# Designing a minibinder against YceD

The target is the large ribosomal RNA subunit accumulation protein YceD from Methylothermaceae.

Target sequence: MRLPELIDPLQCVAKGRRWVGRLPLARLPRLVGMITNPDEVVTVDLRFERRDRVAAVTGFVRGELEVICQRCLAPLRIAVDSPVSLGVVTSIEEGDRLPEAFEPLLLEEDRIPFSDIVEDELILAIPDIPKHAHCQPAKTCSADAGVEEAVAADDPFAALARLKTKQDRQRG

Starting minibinder: GYVRIKLGGKNLELEKTGGFKNISAYDPDKDEYIKHKFENDKNKPKLIIIAYKDGEYVEEEEMPEREARRVLRIFLKYYKKLRR

Predicted starting complex, target first:
């Protein structure tokens, strides 16, 4: 089944639309830079329907992501089996009134890329600091230059420390 | 501009940050700086909210998994706007 590029979620709900298909990870622009398996696909089964008074999107996103373990720098596979239970809303306040079973799909435009829904589920499935349950730190890369600098980019003190470390290595 | 939202009963002015899992905000009603830290260990996301006033720690609150997921979806949406 071909998946649409752009959808109007409220119209999809009104029509009771359902899409089942496979979506290449390479087509997900926010995700593709976070993963190392862009040639793989995820399975998508999403139904747009009214449930009680909620304009709902329900179904699943399933597949595997490959990222770089932040401890050992080797590939790490993340199994994703994400149930989808979203309520289409046009404001945060409306989202706050959703029944407990639904999380908000906030619309600021009438139409969105279909892949946004899938991409959000996949991004949310990636841990803050992806790492194997049991592994050892990479010997030479993680100590000085590699993944630790990327992981600590959000910490001002860590960023400063990395700059000093890079400077020291260049002199050697 | 700033993105203004009402979140957890607070009126927040979201700030540009390095990522959607570490969004900082200003609460003008309390004159506090609010740091939102998302942690997802063992596939159980949680959100830690830390308030600072005049650079000093005031308090922190941990939100349950469901609320953390709701906030993550909101921040992921607004993160795209904050990058503009």
């Amino acid at each position: 089944m071909r998946l649409p590029e752009l959808i109007d979620p409220l119209q999809c709900v009104a029509k009771g639309r359902r899409w089942v298909g496979r979506l290449p990870l390479a087509r997900l622009p926010r995700l593709v830079g976070m993963i190392t398996n862009p040639d793989e696909v995820v399975t998508v089964d999403l139904r747009f329907e009214r449930r009680d008074r909620v304009a709902a999107v329900t179904g699943f996103v399933r597949g595997e992501l490959e990222v770089i373990c932040q401890r050992c720098l080797a590939p790490l596979r993340i199994a994703v089996d994400s149930p989808v239970s979203l309520g289409v809303v046009t404001s945060i306040e409306e989202g706050d009134r959703l029944p407990e079973a639904f999380e908000p799909l906030l619309l600021e435009e009438d139409r969105i890329p279909f892949s946004d829904i899938v991409e959000d589920e996949l991004i949310l499935a990636i841990p803050d600091i992806p790492k194997h349950a049991h592994c050892q730190p990479a010997k030479t890369c993680s100590a000085d230059a590699g993944v630790e600098e990327a992981v600590a980019a959000d910490d001002p003190f860590a960023a400063l420390a990395r700059l000093k470390t890079k400077q020291d290595r260049q002199r050697g | 501009g700033y993105v203004r939202i009402k979140l957890g009963g607070k009126n927040l002015e979201l700030e540009k940050t390095g990522g959607f899992k570490n969004i900082s905000a200003y609460d003008p009603d309390k004159d506090e700086y609010i740091k939102h830290k998302f942690e997802n260990d063992k596939n159980k996301p949680k959100l830690i909210i830390i308030a600072y006033k005049d650079g000093e720690y005031v308090e922190e609150e941990e939100m349950p998994e469901r609320e953390a997921r709701r906030v993550l979806r909101i921040f992921l949406k607004y993160y795209k706007k904050l990058r503009r």

All structures and binding changes described here are computational predictions, not experimental observations.

## Lys6 to Phe and Glu39 to Leu

Binder Lys6 and Glu39 sit on strands, grazing target Ile92 and Asp128 respectively. Changing them to Phe and Leu is computed to be unfavorable. The binder shifts, Phe6 still only brushes Ile92, and Leu39 makes no lasting contact, so the added hydrophobic surface apparently finds little to pack against. The starting design remains the template.

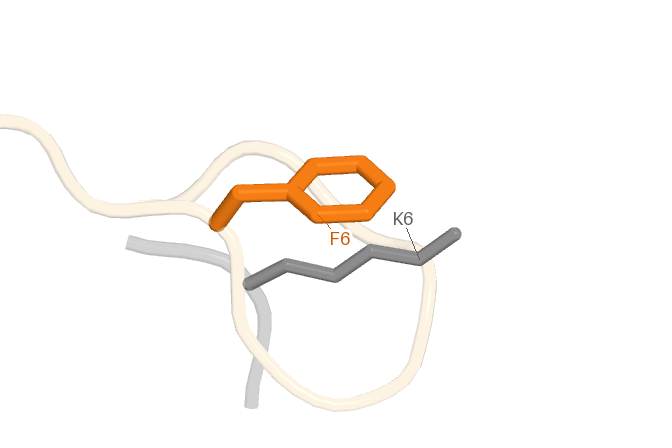
Lys6 to Phe, with the old binder overlaid on the new pose, the old side chain gray and the new one orange; target residues, blue in close-ups, are too distant to appear. Throughout, dashed lines are the polar contacts of just the one model drawn; the text follows the consensus of the predictions, so the two can differ.

## Arg66 to Lys and Leu76 to Ala

On the binder's helix, Arg66 hydrogen-bonds to the backbone of target Pro99 and Glu100, while Leu76 packs against target Asp120 and Ile123. With Lys and Ala in their places, predicted affinity decreases sharply. No reliable pose emerges. Alanine's lone methyl may leave a gap against the target helix, though this variant cannot separate the two changes.

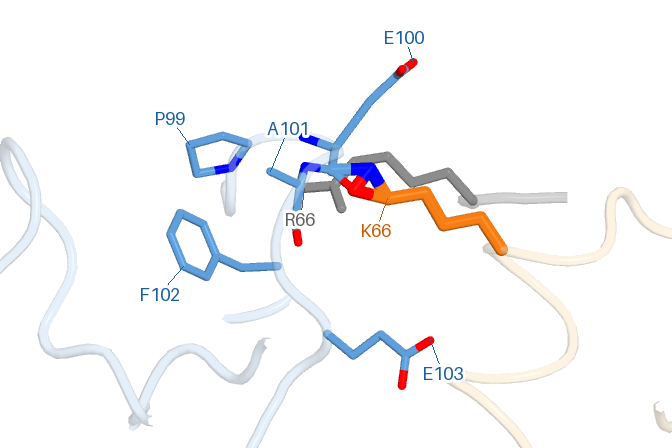
Arg66 to Lys, with target residues Pro99 through Glu103.

## Phe38 to Leu and Leu72 to Val

Binder Phe38 lightly touches target Asp128, and Leu72 rests on target Leu124. The variant with Leu38 and Val72 is expected to be a weaker binder. Its placement is uncertain, but both side chains shrink, and valine, which suits helices less well, may fall short of Leu124.

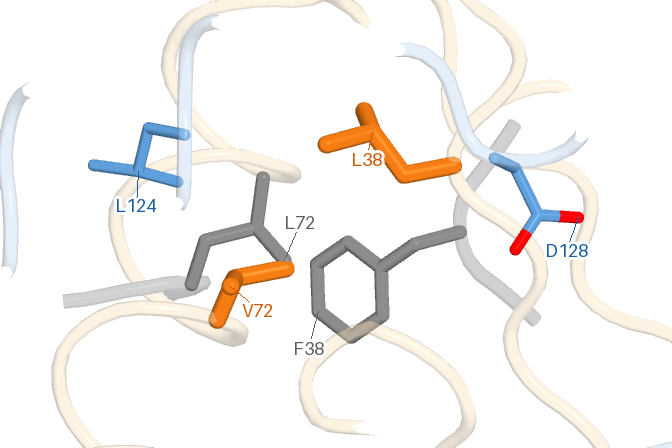
Phe38 to Leu and Leu72 to Val, near target Leu124 and Asp128.

## Phe20 to Leu and Arg70 to Gln

Phe20, in a binder loop, lies against target Ile123. Binder Arg70 hydrogen-bonds to the target's Gly95 backbone, forms a salt bridge with Asp96 and packs on Pro104. With Leu20 and Gln70, the modelled interface deteriorates.

In the shifted pose, Leu20 meets target Arg30 and binder Tyr52 reaches target Phe157. Neutral Gln70 keeps only Pro104, so the lost polar contacts are a plausible cost.

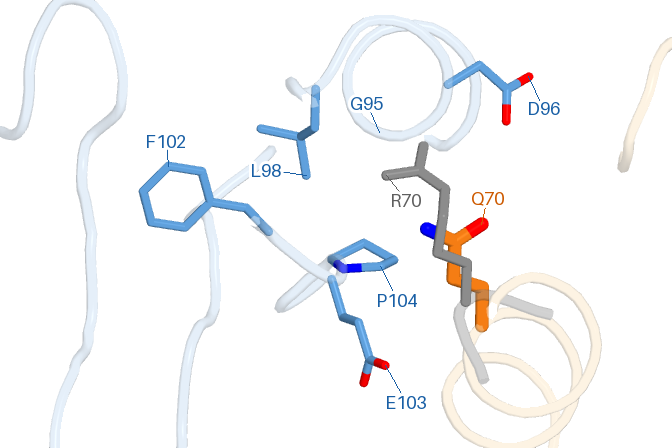
Arg70 to Gln, with target residues including Gly95, Asp96 and Pro104.

## Gly18 to Trp and Arg73 to Met

Binder Gly18 has no stable target contact. Arg73 bridges the target's Glu103 and Glu121 and packs against Leu86 and Leu124. The variant carrying Trp18 and Met73 is predicted to bind much worse and has no dependable pose. Methionine can supply packing but no charge for the glutamates, a likely problem, although bulky tryptophan could also disturb the loop.

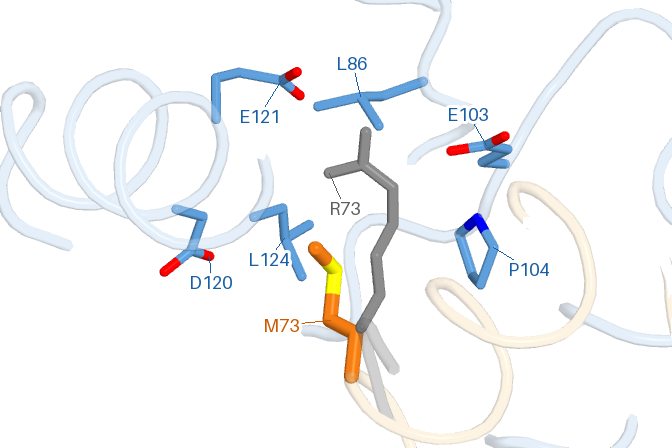
Arg73 to Met, overlaid on the template's pose, with target Leu86, Glu103, Glu121 and Leu124.

## Phe38 to Tyr and Arg70 to Ala

Here Phe38, at the edge of target Asp128, gains a hydroxyl, while alanine replaces the Arg70 that engages target Gly95, Asp96 and Pro104. The pair is computed to be strongly unfavorable, and the binder cannot be placed with confidence. Alanine lacks even glutamine's reach, which may explain the larger setback, though Tyr38 could contribute.

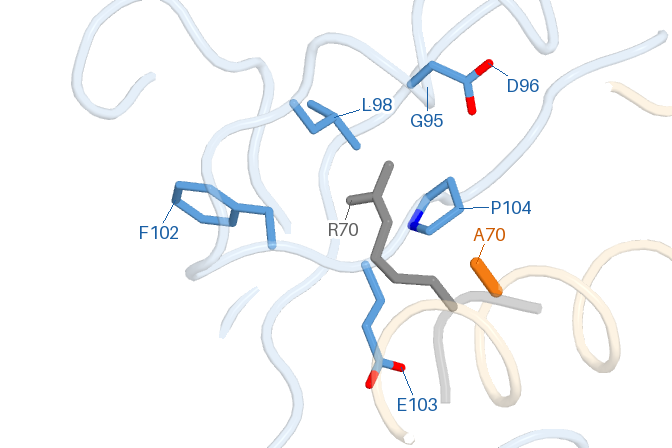
Arg70 to Ala, with target residues including Gly95, Asp96 and Pro104.

## Gly19 to Asp and Lys21 to Arg

In the binder loop, Gly19 makes no persistent contact, while Lys21 hydrogen-bonds to the target's Ile126 backbone and pairs with Asp128. With Asp19 and Arg21, predicted affinity increases, and this variant becomes the template.

The pose shifts. Arg21 keeps the backbone bond and packs on Asp128 without the salt bridge, while Asp19 stays clear of the target. These contacts do not explain the gain, and either change could be responsible.

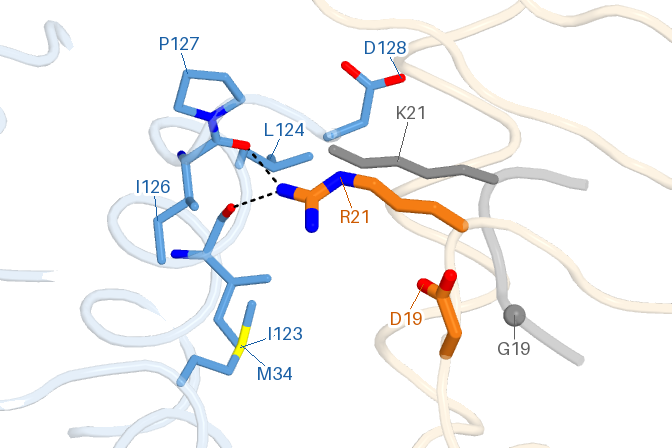
Lys21 to Arg and Gly19 to Asp, with target residues including Ile123, Ile126 and Asp128.

## Asn43 to Phe and Arg69 to Lys

Binder Asn43 sits in a loop off the interface, and Arg69 forms a salt bridge with target Glu103. The variant with Phe43 and Lys69 is expected to be a far weaker binder. No trustworthy pose is found. Lysine keeps the charge but may miss arginine's reach and hydrogen-bonding geometry, or phenylalanine may upset the loop.

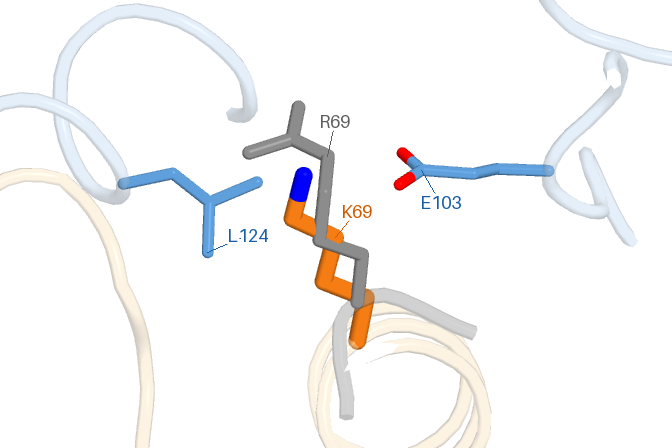
Arg69 to Lys, beside target Glu103 and Leu124.

## Ala25 to Glu and Arg73 to Lys

Binder Ala25 has no regular target partner, whereas Arg73 contacts target Leu86, Glu103, Glu121 and Leu124. With Glu25 and Lys73, the design is predicted to bind worse.

Glu25 stays off the interface. Lys73 keeps both salt bridges but loses Leu86, and the binder shifts. Despite new contacts elsewhere, binder Ile74 and Lys77 stop packing on target Ile92 and Leu106. Arginine's shape may therefore matter alongside its charge.

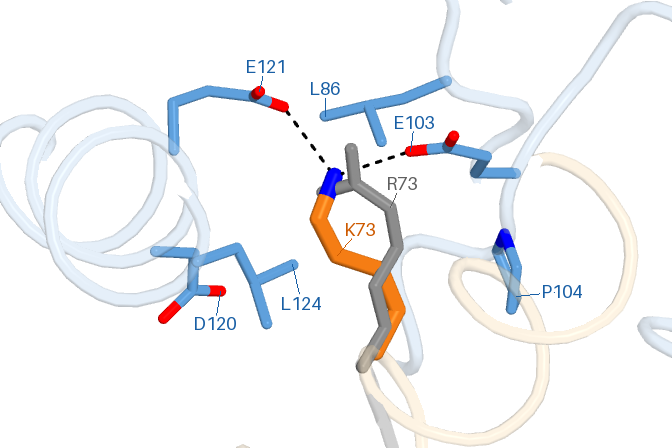
Arg73 to Lys, with target residues including Leu86, Glu103, Glu121 and Leu124.

## Arg21 to Leu and Ala25 to Ser

Binder Arg21 bonds to the target's Ile126 backbone and lies against Asp128, while Ala25 has no partner. Substituting Leu and Ser makes predicted affinity decrease steeply and leaves the pose unresolved. Leucine's side chain cannot donate a hydrogen bond, making it the likelier cause.

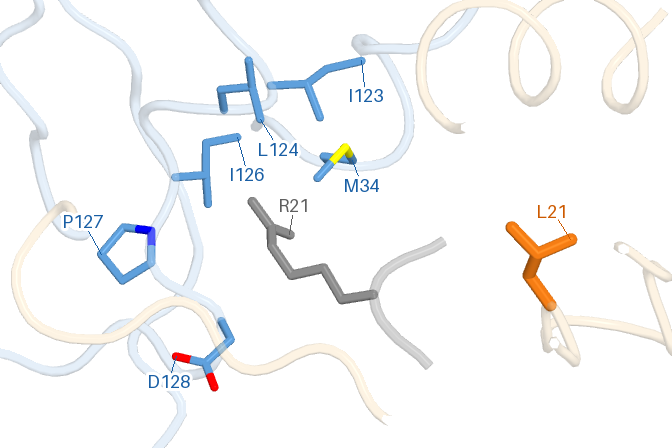
Arg21 to Leu, overlaid on the template's pose, with target Ile123, Ile126 and Asp128.

## Lys35 to Trp and Tyr78 to Arg

Binder Lys35 skims target Phe157. Tyr78 packs on target Leu106 and Glu108 and hydrogen-bonds to the latter. Introducing Trp35 and Arg78 is computed to be unfavorable.

Trp35 reaches target Leu160, Ala161 and Lys164, and Arg78 touches Ile92 and pairs with Glu108. However, position 78 loses Leu106, and binder Leu76 loses target Asp120. The new contacts may not compensate for this packing along the helix.

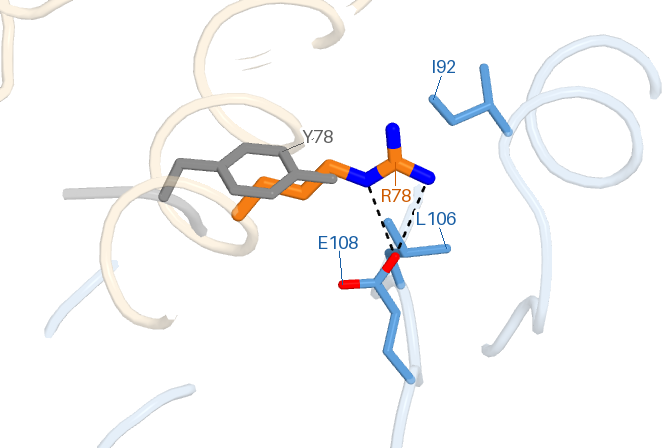
Tyr78 to Arg, with target Ile92, Leu106 and Glu108.

## Lys37 to Ser and Lys80 to Trp

Binder Lys37 has no consistent contact, and Lys80 lies against the similarly charged target Arg30. With Ser37 and Trp80, predicted affinity is essentially unchanged, and the template stays.

Ser37 remains unengaged, and Trp80 also packs on Arg30. Binder Tyr2 and Glu13 pick up target Arg169, while Lys77 loses its packing on target Leu106, so gains and losses may cancel.

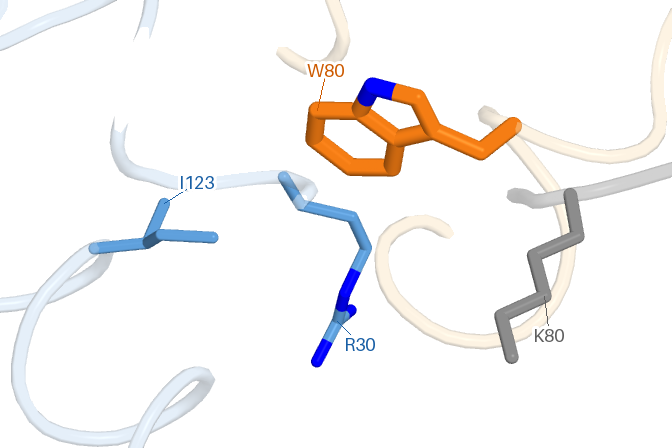
Lys80 to Trp, near target Arg30 and Ile123.

## Glu15 to Asp and Asn40 to Lys

Binder Glu15 pairs with target Lys164. Asn40 hydrogen-bonds to the target's Leu124 backbone and, through its own backbone, to Asp128. With Asp15 and Lys40, the modelled interface deteriorates badly.

The binder shifts, the shorter Asp15 loses its partner, and Lys40 merely packs on target Pro127. Losing both sets of polar contacts probably outweighs a new salt bridge between binder Lys80 and target Asp116.

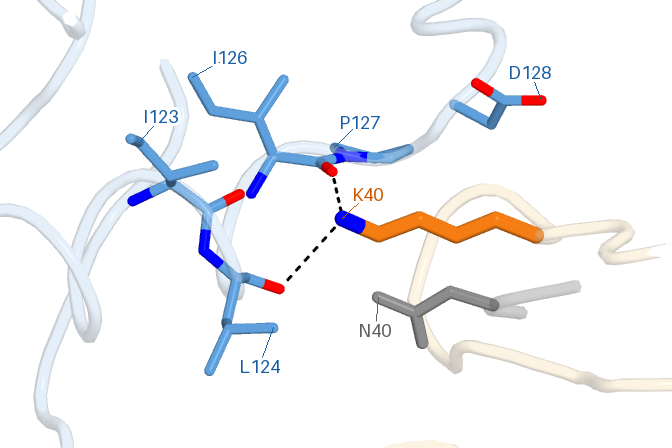
Asn40 to Lys, with target residues including Leu124, Pro127 and Asp128.

## Phe20 to Pro and Arg66 to Lys

Binder Phe20 packs on target Ile123, and Arg66 now bonds to the target's Leu98 backbone and rests on Glu100. The variant with Pro20 and Lys66 is predicted to bind better and becomes the template.

Lys66 forms a salt bridge with Glu100. Pro20 hardly touches Ile123, but binder Arg21 moves its packing there from Asp128, which Phe38 now covers. Binder Lys80 also pairs with target Asp116. Proline may steady the loop, though neither change can be credited alone. Since Lys66 is tolerated here, Ala76 looks the likelier cause of the earlier setback.

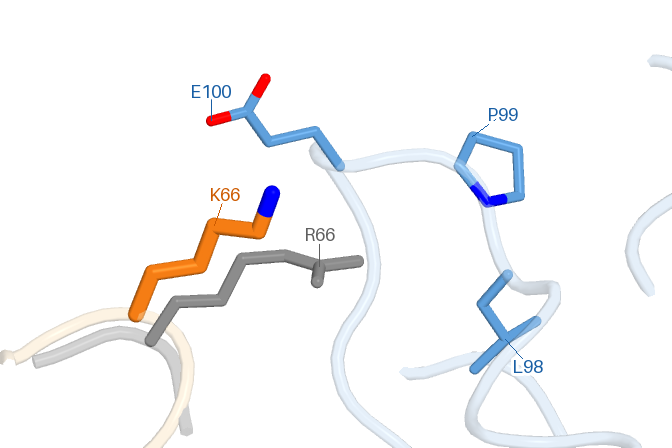
Arg66 to Lys, beside target Leu98, Pro99 and Glu100.

## Gly18 to Pro and Lys77 to His

Binder Gly18 remains off the interface, while Lys77 bonds to the target's Leu106 backbone and packs on Leu106 and Glu108. With Pro18 and His77, the modelled interface improves, and both changes are kept.

His77 preserves those contacts and adds a hydrogen bond to Glu108, although binder Tyr78 stops packing on that residue. Pro18 makes no lasting contact. The gain could reflect the extra bond, a stiffer loop or both.

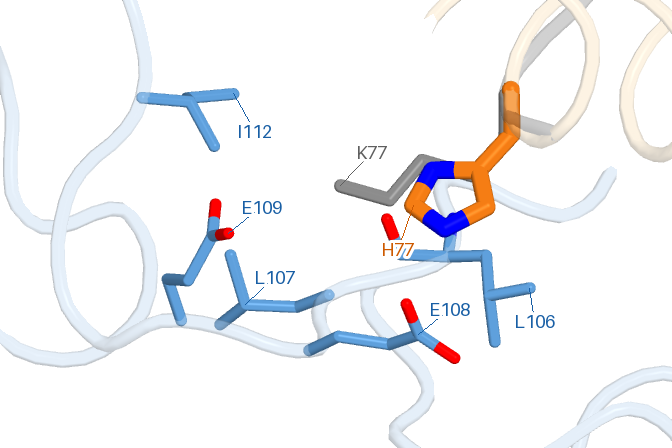
Lys77 to His, with target residues including Leu106 and Glu108.

## The final design

The last variant is the best overall, carrying Pro18, Asp19, Pro20, Arg21, Lys66 and His77. It has a confidently modelled interface and is predicted to bind far better than the starting design.

Final sequence: GYVRIKLGGKNLELEKTPDPRNISAYDPDKDEYIKHKFENDKNKPKLIIIAYKDGEYVEEEEMPEKEARRVLRIFLHYYKKLRR

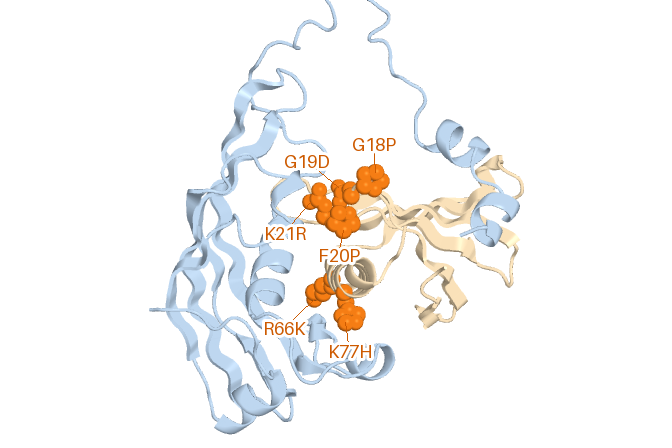
The final complex, with the target pale blue, the binder pale orange and side chains that differ from the start as orange spheres.

## What YceD wants from a binder

The predictions favor a helix that presents positive charges to an acidic surface, though paired changes make each preference an inference. Binder Arg73 spans target Glu103 and Glu121, Arg69 also pairs with Glu103, and Arg70 bonds to the backbone of Gly95 and Phe102. Lysine suits position 66, opposite target Glu100, and position 81, opposite Glu108.

Between these charges, the models favor substantial hydrophobic side chains: binder Leu72 and Leu76 against target Leu124 and Ile123, and Ile5, Ile74 and Tyr78 around target Ile92. His77 and Tyr78 combine packing on target Leu106 with hydrogen bonds to Glu108. In the binder's loops, Arg21 and Asn40 supply hydrogen bonds to the target backbone between Ile123 and Ile126, and prolines fit at 18 and 20.

The predictions argue against shrinking the helix leucines, removing the hydrogen-bonding groups at binder positions 21 and 70, replacing Asn40 with lysine, or assuming lysine can stand in for arginine at 69 and 73. They also give little support to adding large hydrophobic residues at the margins.